The target is gcvH2, a glycine cleavage system H-like protein from Dictyostelium. Its binding site combines an aromatic stretch of helix near the C-terminus with a neighbouring patch of strands and acidic loops.

Target sequence: MNIIKTGIKQSLVSGIYSKVGIRAFCTHYSAELEWVKLSDDNKVATVGLSSFGAQRLGKINYVELPKEHRKCRREEKFGVLESSNATAFGLYAPVSGEVLEVNEKLKKSPSLLNEDPANNWMVKFKVSKPDEFKKLMDSNKYKKFVQWYR

Starting 64-residue minibinder: QEEKLTEEEIRIIRRRLAEIFMNHGDGEEFRKIFNFVMKSKFKGKRYEEILEKIDELYEKLKKQ

Modelled complex:
Amino acid sequence: MNIIKTGIKQSLVSGIYSKVGIRAFCTHYSAELEWVKLSDDNKVATVGLSSFGAQRLGKINYVELPKEHRKCRREEKFGVLESSNATAFGLYAPVSGEVLEVNEKLKKSPSLLNEDPANNWMVKFKVSKPDEFKKLMDSNKYKKFVQWYR
Amino acid sequence: QEEKLTEEEIRIIRRRLAEIFMNHGDGEEFRKIFNFVMKSKFKGKRYEEILEKIDELYEKLKKQ
């Protein structure tokens, strides 16, 4: 039993390091209300919709995601979400990179972004400029930033 | 009611607010900027008017 088992909600299998704690604090956020998780080797960024973003949109009934291999620059639009009231919400690349993977489940079930935004990522990028991750808000800054939306 | 902001215009406004917040925190001048924007609710305000006010308040923050 590993004594460091709980950081991101979970103790770790073999981790002697505080992997769970590190991963819990690695999530960053864009001004576009997207969450971003960077892999341990800084090569892959996983992007999803924050719970606050999902709440502001209301029921999401359509998602447009990019094709794999599309190269995006930071702040370039990569997709669109549409709510049930026909409001479109642009998705913007939080870091520069190439689209590695899109979550195809969202094409059939866009409302998963409302039901469980933290576990329903939208896109994964092969990161070309990992230093751009420092331009995102950590969780403490993001919490303060979104409270002013009220 | 006045014209609605486009999604791209709203995005640019958000990014400027995020930059101000990241660099200067959520002090009184940021609160003024944010309240001005939120009062508009991205409706009835001209995009240029919003940006000019944001830039004016941001320059005050830079001088502190």
């Amino acid at each position: 039993m590993n004594i460091i088992k709980t950081g991101i909600k979970q103790s770790l299998v073999s981790g002697i390091y505080s992997k769970v704690g590190i991963r819990a604090f690695c999530t960053h956020y864009s001004a576009e209300l997207e969450w971003v998780k960077l892999s341990d080797d800084n090569k892959v960024a996983t992007v999803g919709l924050s719970s606050f973003g999902a709440q502001r949109l209301g029921k999401i009934n359509y998602v447009e995601l990019p094709k794999e291999h599309r190269k995006c620059r930071r702040e370039e639009k990569f997709g669109v979400l549409e709510s049930s009231n026909a409001t479109a919400f642009g998705l913007y690349a939080p870091v520069s990179g190439e689209v590695l993977e899109v979550n195809e489940k969202l094409k059939k079930s866009p409302s998963l972004l409302n039901e469980d935004p933290a576990n329903n990522w939208m896109v994964k990028f092969k990161v070309s400029k990992p230093d751009e991750f420092k331009k995102l808000m950590d969780s403490n800054k993001y919490k303060k930033f979104v409270q002013w939306y009220r | 009611q006045e014209e609605k902001l486009t999604e791209e215009e709203i995005r640019i406004i958000r990014r400027r607010l995020a930059e101000i917040f990241m660099n200067h925190g959520d002090g009184e001048e940021f609160r003024k900027i944010f309240n001005f924007v939120m009062k508009s609710k991205f409706k009835g305000k001209r995009y240029e008017e919003i940006l000019e006010k944001i830039d004016e308040l941001y320059e005050k923050l830079k001088k502190q």

The binder initially uses two helices. The first lays arginines near the target's Glu32, Glu75 and Tyr92, and hydrophobic side chains near its Met137 and Phe145. The second covers the target's Trp148 and Tyr149.

All structures are computed, and every change in binding is a prediction, not a measurement. Each trial makes replacements in the parent, the best design so far.

## Trial 1

R14E/F21E/M38R scores below the parent, and no reliable pose emerges. In the parent, binder Arg14 forms a salt bridge with target Glu32, while binder Phe21 rests against the target's Met137, Lys141, Lys144 and Phe145. Binder Met38 touches target Tyr149. Reversing the first charge and putting charges at two hydrophobic contacts could each be costly.

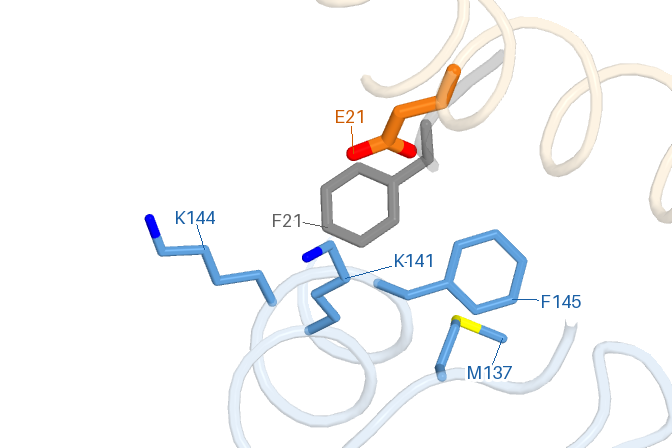
F21E laid onto the parent's pose near target Met137, Lys141, Lys144 and Phe145, with the old side chain gray, the new one orange and target residues blue. The close-ups each come from a single predicted structure, whose polar contacts are dashed; only those that persist from model to model count as bonds in the text.

## Trial 2

E8L/A18P also falls below the parent, leaving the binder's placement uncertain. Leucine cannot make binder Glu8's hydrogen bond to target Tyr92. Binder Ala18 sits within the first helix against target Ala31 and Phe145, where proline, lacking a backbone NH, may distort the helix.

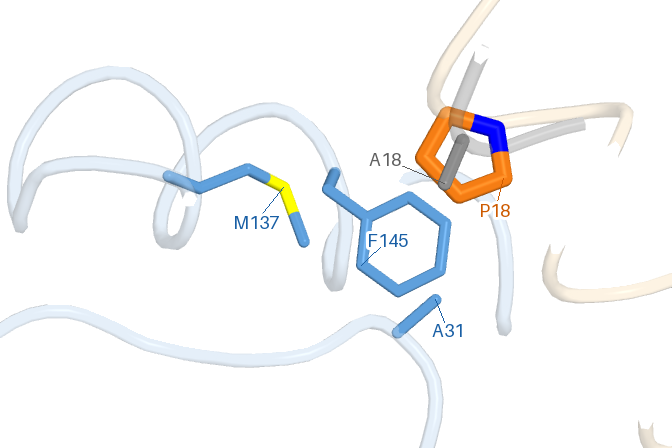
A18P with target Ala31, Met137 and Phe145.

## Trial 3

With E8T/R11G/R31W, the design scores below the parent and has no dependable pose. Glycine removes binder Arg11's packing against target Glu32 and Tyr92 and may loosen the helix. Threonine shortens the binder's reach toward Tyr92, and tryptophan adds bulk beside target Trp148. Their effects cannot be separated.

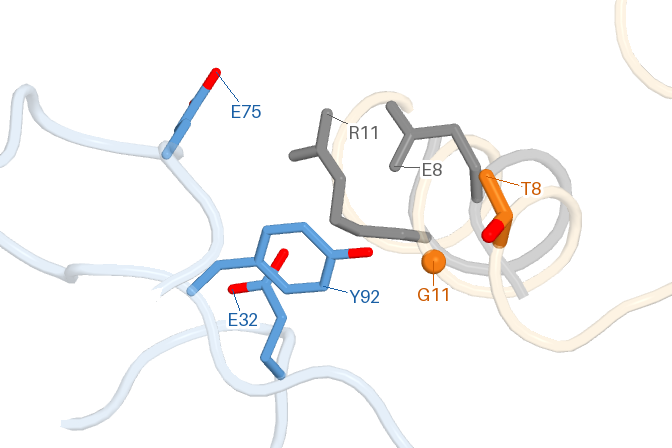
R11G and E8T with target Glu32, Glu75 and Tyr92.

## Trial 4

E7Q/F34S scores about level with the parent, which stays. Binder position 7 has no steady contact either way, but Ser34 gives up phenylalanine's packing against target Phe145, Trp148 and Tyr149. The pose shifts: binder Leu17 reaches Trp148, and binder Arg11 forms a salt bridge with target Glu32. These gains may offset the lost ring.

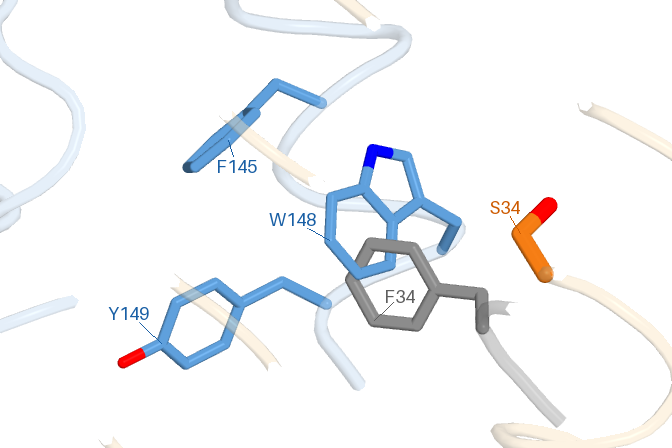
F34S with target Phe145, Trp148 and Tyr149.

## Trial 5

R11H/R14K/R31K scores above the parent and takes its place. Binder His11 keeps arginine's packing on target Glu32 and Tyr92 and adds hydrogen bonds to target Glu32 and Glu75. A compact polar ring plausibly suits these acidic loops. Binder Lys14 retains the Glu32 salt bridge but loses target Tyr149, while binder Lys31 still lies against target Trp148.

Elsewhere, binder Glu7 gains a salt bridge with target Lys77 and a hydrogen bond to Tyr92, and binder Arg15 loses its bridge to Glu32. No single replacement can claim the improvement.

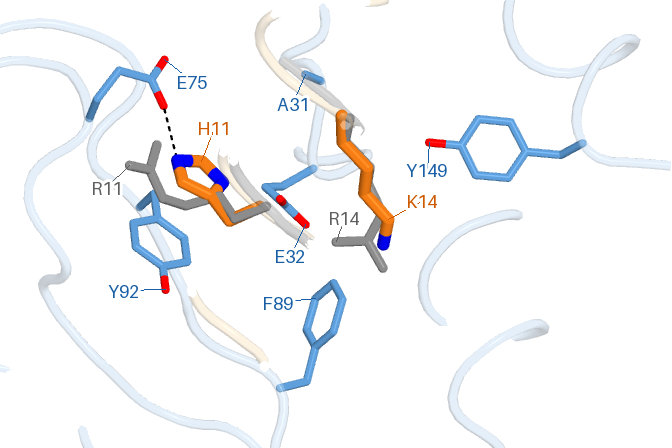
R11H and R14K with target Ala31, Glu32, Glu75, Phe89, Tyr92 and Tyr149.

## Trial 6

E8R/R15N/F21Y lands far below the new parent, with no reliable pose. Binder Glu8 only grazes target Tyr92, so has little contact to lose. Asn15 removes a long cationic side chain beside target Glu75. Tyr21 adds a hydroxyl where the binder packs against target Lys141, Lys144 and Phe145, and burying it could be unfavorable.

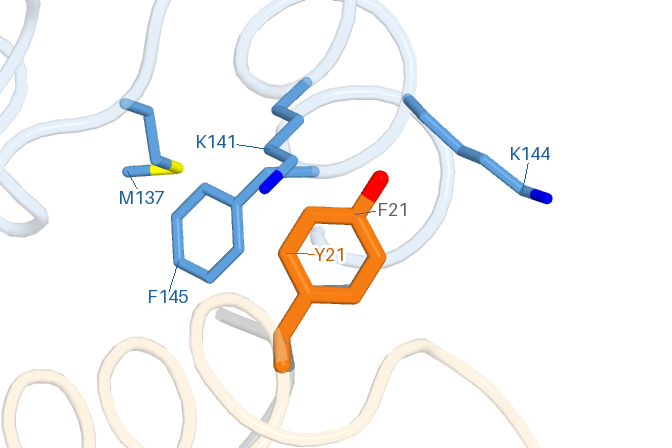
F21Y with target Met137, Lys141, Lys144 and Phe145.

## Trial 7

E8F/F30I/F34E scores far below the parent, and its placement is unresolved. The binder's Phe30 and Phe34 both contact target Trp148, with Phe34 also reaching Tyr149. Both rings go, and a carboxylate probably suits this aromatic surface poorly, even though the variant with serine at 34 held level. The part played by binder Phe8 is unknown.

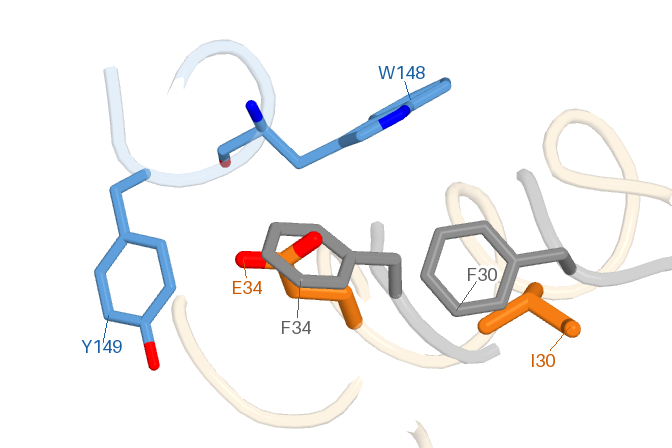
F34E and F30I laid onto the parent's pose beside target Trp148 and Tyr149.

## Trial 8

F30D/F34W comes in below the parent, again without a trustworthy pose. Aspartate puts a charge where binder Phe30 meets target Trp148. Tryptophan keeps binder position 34 aromatic, but may be too large for the space beside target Trp148 and Tyr149.

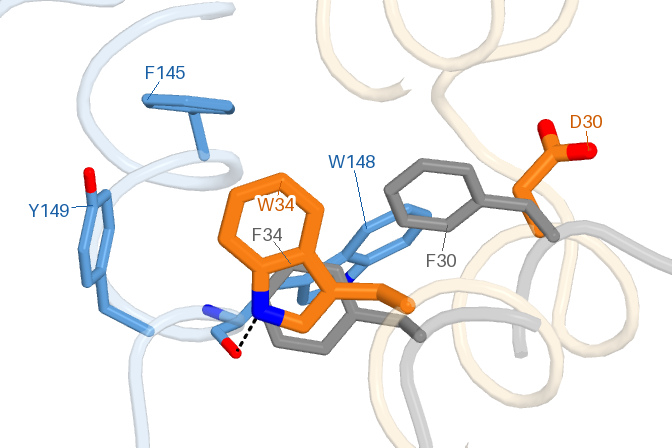
F34W and F30D with target Phe145, Trp148 and Tyr149.

## Trial 9

G25P/N35Q scores far above the parent and is carried forward. Neither binder position had a steady target contact. Now Pro25, in the loop between the helices, packs against target Lys141, and Gln35, in the second helix, hydrogen-bonds to the backbone of target Trp148. Proline may stiffen the loop, while glutamine's extra methylene plausibly supplies the needed reach.

Packing also spreads: binder Glu7, Phe21 and Phe34 gain target Phe89, Trp148 and Phe145, respectively. The improvement belongs to the pair, and comes despite losing the binder's His11 hydrogen bond to target Glu75 and its Lys14 bridge to target Glu32.

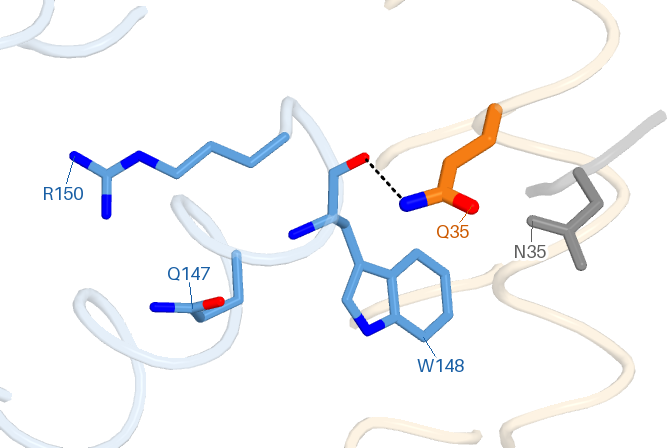
N35Q with target Gln147, Trp148 and Arg150.

## Trial 10

R15S/F30L/M38E drops far below this parent. Binder Ser15 trades arginine's packing and salt bridge with target Glu75 for a hydrogen bond. Binder Leu30, like the phenylalanine before it, only brushes target Trp148. Binder Glu38 keeps methionine's contact with target Tyr149 and adds a salt bridge to target Arg56, but binder Pro25 leaves target Lys141. A new ion pair does not guarantee a better design.

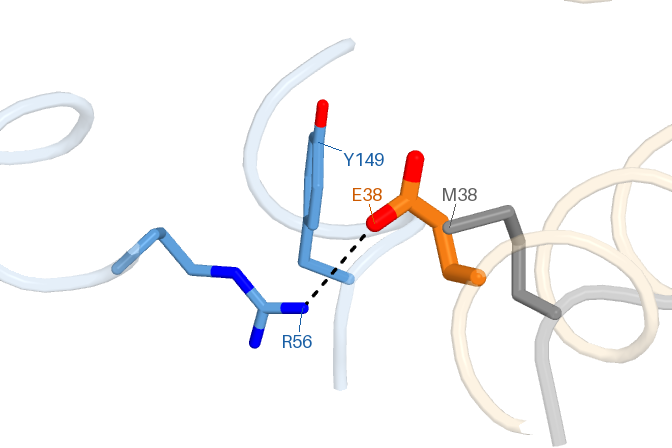
M38E with target Arg56 and Tyr149.

## Trial 11

F30L/M38E likewise scores far below the parent, so the drop does not require R15S. Binder Glu38 again pairs with target Arg56, and Leu30 remains marginal. The binder's Glu7 loses target Lys77 and Phe89, its Pro25 loses target Lys141, and its Glu19 approaches the like-charged target Glu75. The new bridge may come at the expense of fit elsewhere.

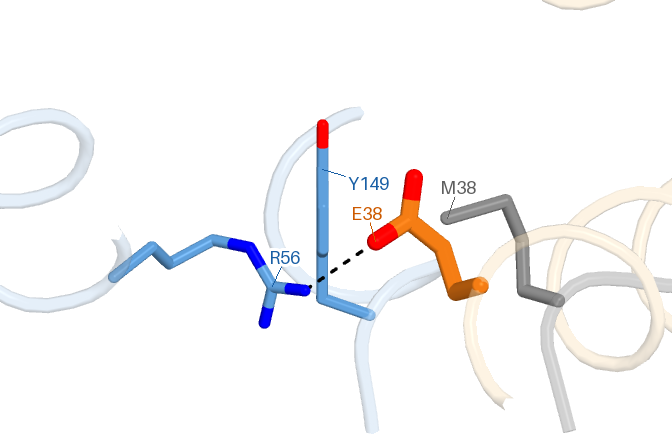
M38E beside target Arg56 and Tyr149.

## Trial 12

For E2N/R15S, the score is below the parent's. Binder position 2 has no steady target contact before or after. Binder Ser15 again offers target Glu75 only a hydrogen bond, suggesting that arginine's length and charge are useful there. Binder Pro25 also loses its contact.

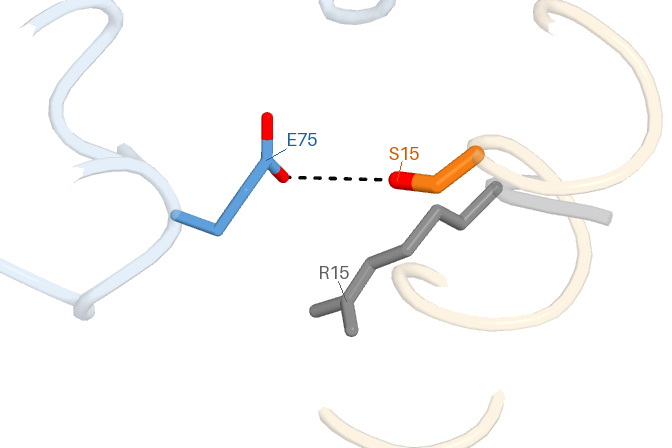
R15S with target Glu75.

## Trial 13

R15S/F30L scores below the parent, although binder Leu30 now packs against target Trp148. Binder Ser15 makes the same exchange at target Glu75. This variant differs from trial 10 only in retaining binder Met38, and its smaller drop points to M38E as harmful in that combination.

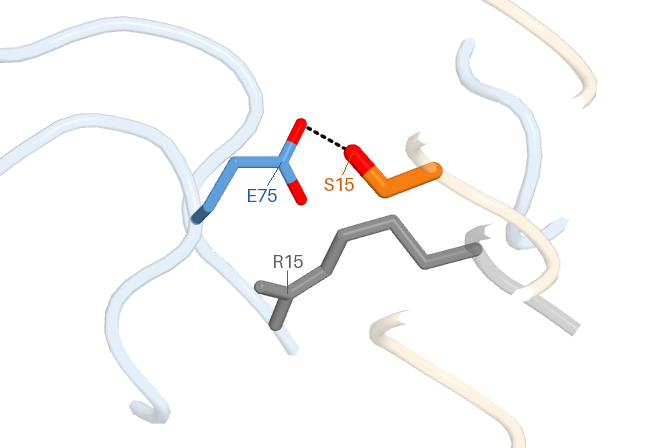
R15S beside target Glu75.

## Trial 14

H24Y/M38E/K43V finishes below the parent. In the binder's loops, Tyr24 loses histidine's slight contact with target Trp148, and position 43 has no steady contact either way. Binder Glu38 bridges to target Arg56, while binder Glu7 loses the target's Lys77, Phe89 and Gly90. This echoes trial 11, though the penalty is smaller.

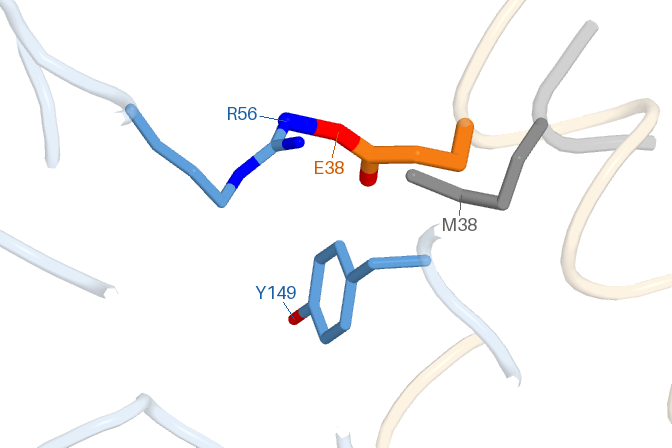
M38E near target Arg56 and Tyr149.

## Trial 15

E8R/D26Y scores far below the parent. Binder Arg8 improves on glutamate's faint contact, packing against target Tyr92 and hydrogen-bonding to the backbone of target Glu75. Binder Tyr26 reaches target Trp148 but gives up aspartate's salt bridge with target Lys144. The contacts of binder Pro25 and Gln35 disappear too, suggesting that the bulky ring unsettles the loop and second helix.

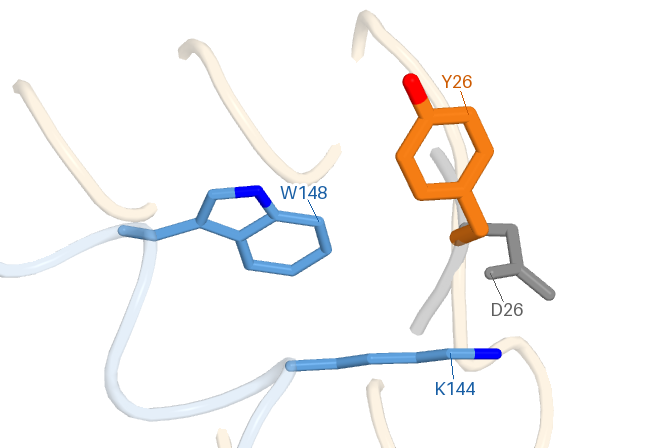
D26Y with target Lys144 and Trp148.

## Trial 16

F30L/K43V comes out below the parent. Binder Leu30 hardly reaches target Trp148, and Val43 has no steady contact, much like the residues they replace, so local contacts do not explain the result. Farther away, the binder loses its Arg15 bridge to target Glu75 and its Pro25 packing on target Lys141.

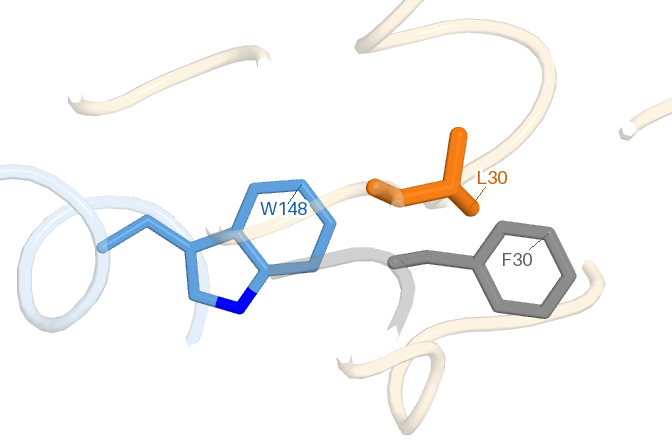
F30L with target Trp148.

## The final design

The best design is that of trial 9, combining R11H/R14K/R31K with G25P/N35Q. It scores far above the start, and its interface is predicted with confidence.

Final sequence: QEEKLTEEEIHIIKRRLAEIFMNHPDGEEFKKIFQFVMKSKFKGKRYEEILEKIDELYEKLKKQ

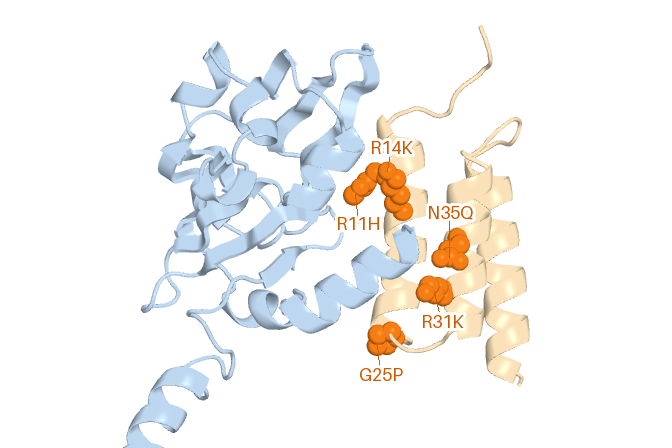
The final complex, with the target pale blue, the binder pale orange and side chains that differ from the start as orange spheres.

## What the target wants

The predictions favor hydrophobic cover for the target's C-terminal helix. Binder Phe21 spans target Met137, Lys141, Lys144, Phe145 and Trp148, flanked by the binder's small Ala18 and flexible Met22. Binder Phe34, Met38 and Lys31 extend the cover over Trp148 and Tyr149, although losing Phe34 was tolerated in one shifted pose. Around this core, they favor binder Pro25 against Lys141, an acidic residue at 26 for Lys144, and Gln35 reaching the Trp148 backbone.

On the other patch, they favor binder Glu7 beside target Lys77 and Tyr92, a compact polar ring at 11 against target Glu32 and Tyr92, and a long cation at 15 for target Glu75.

They disfavor variants with acidic residues at binder positions 21, 30, 34 or 38, proline or glycine at the tested sites in the first helix, serine at 15, leucine at 30 or tyrosine at 26. Because replacements came in groups, these are tendencies rather than verdicts on single residues.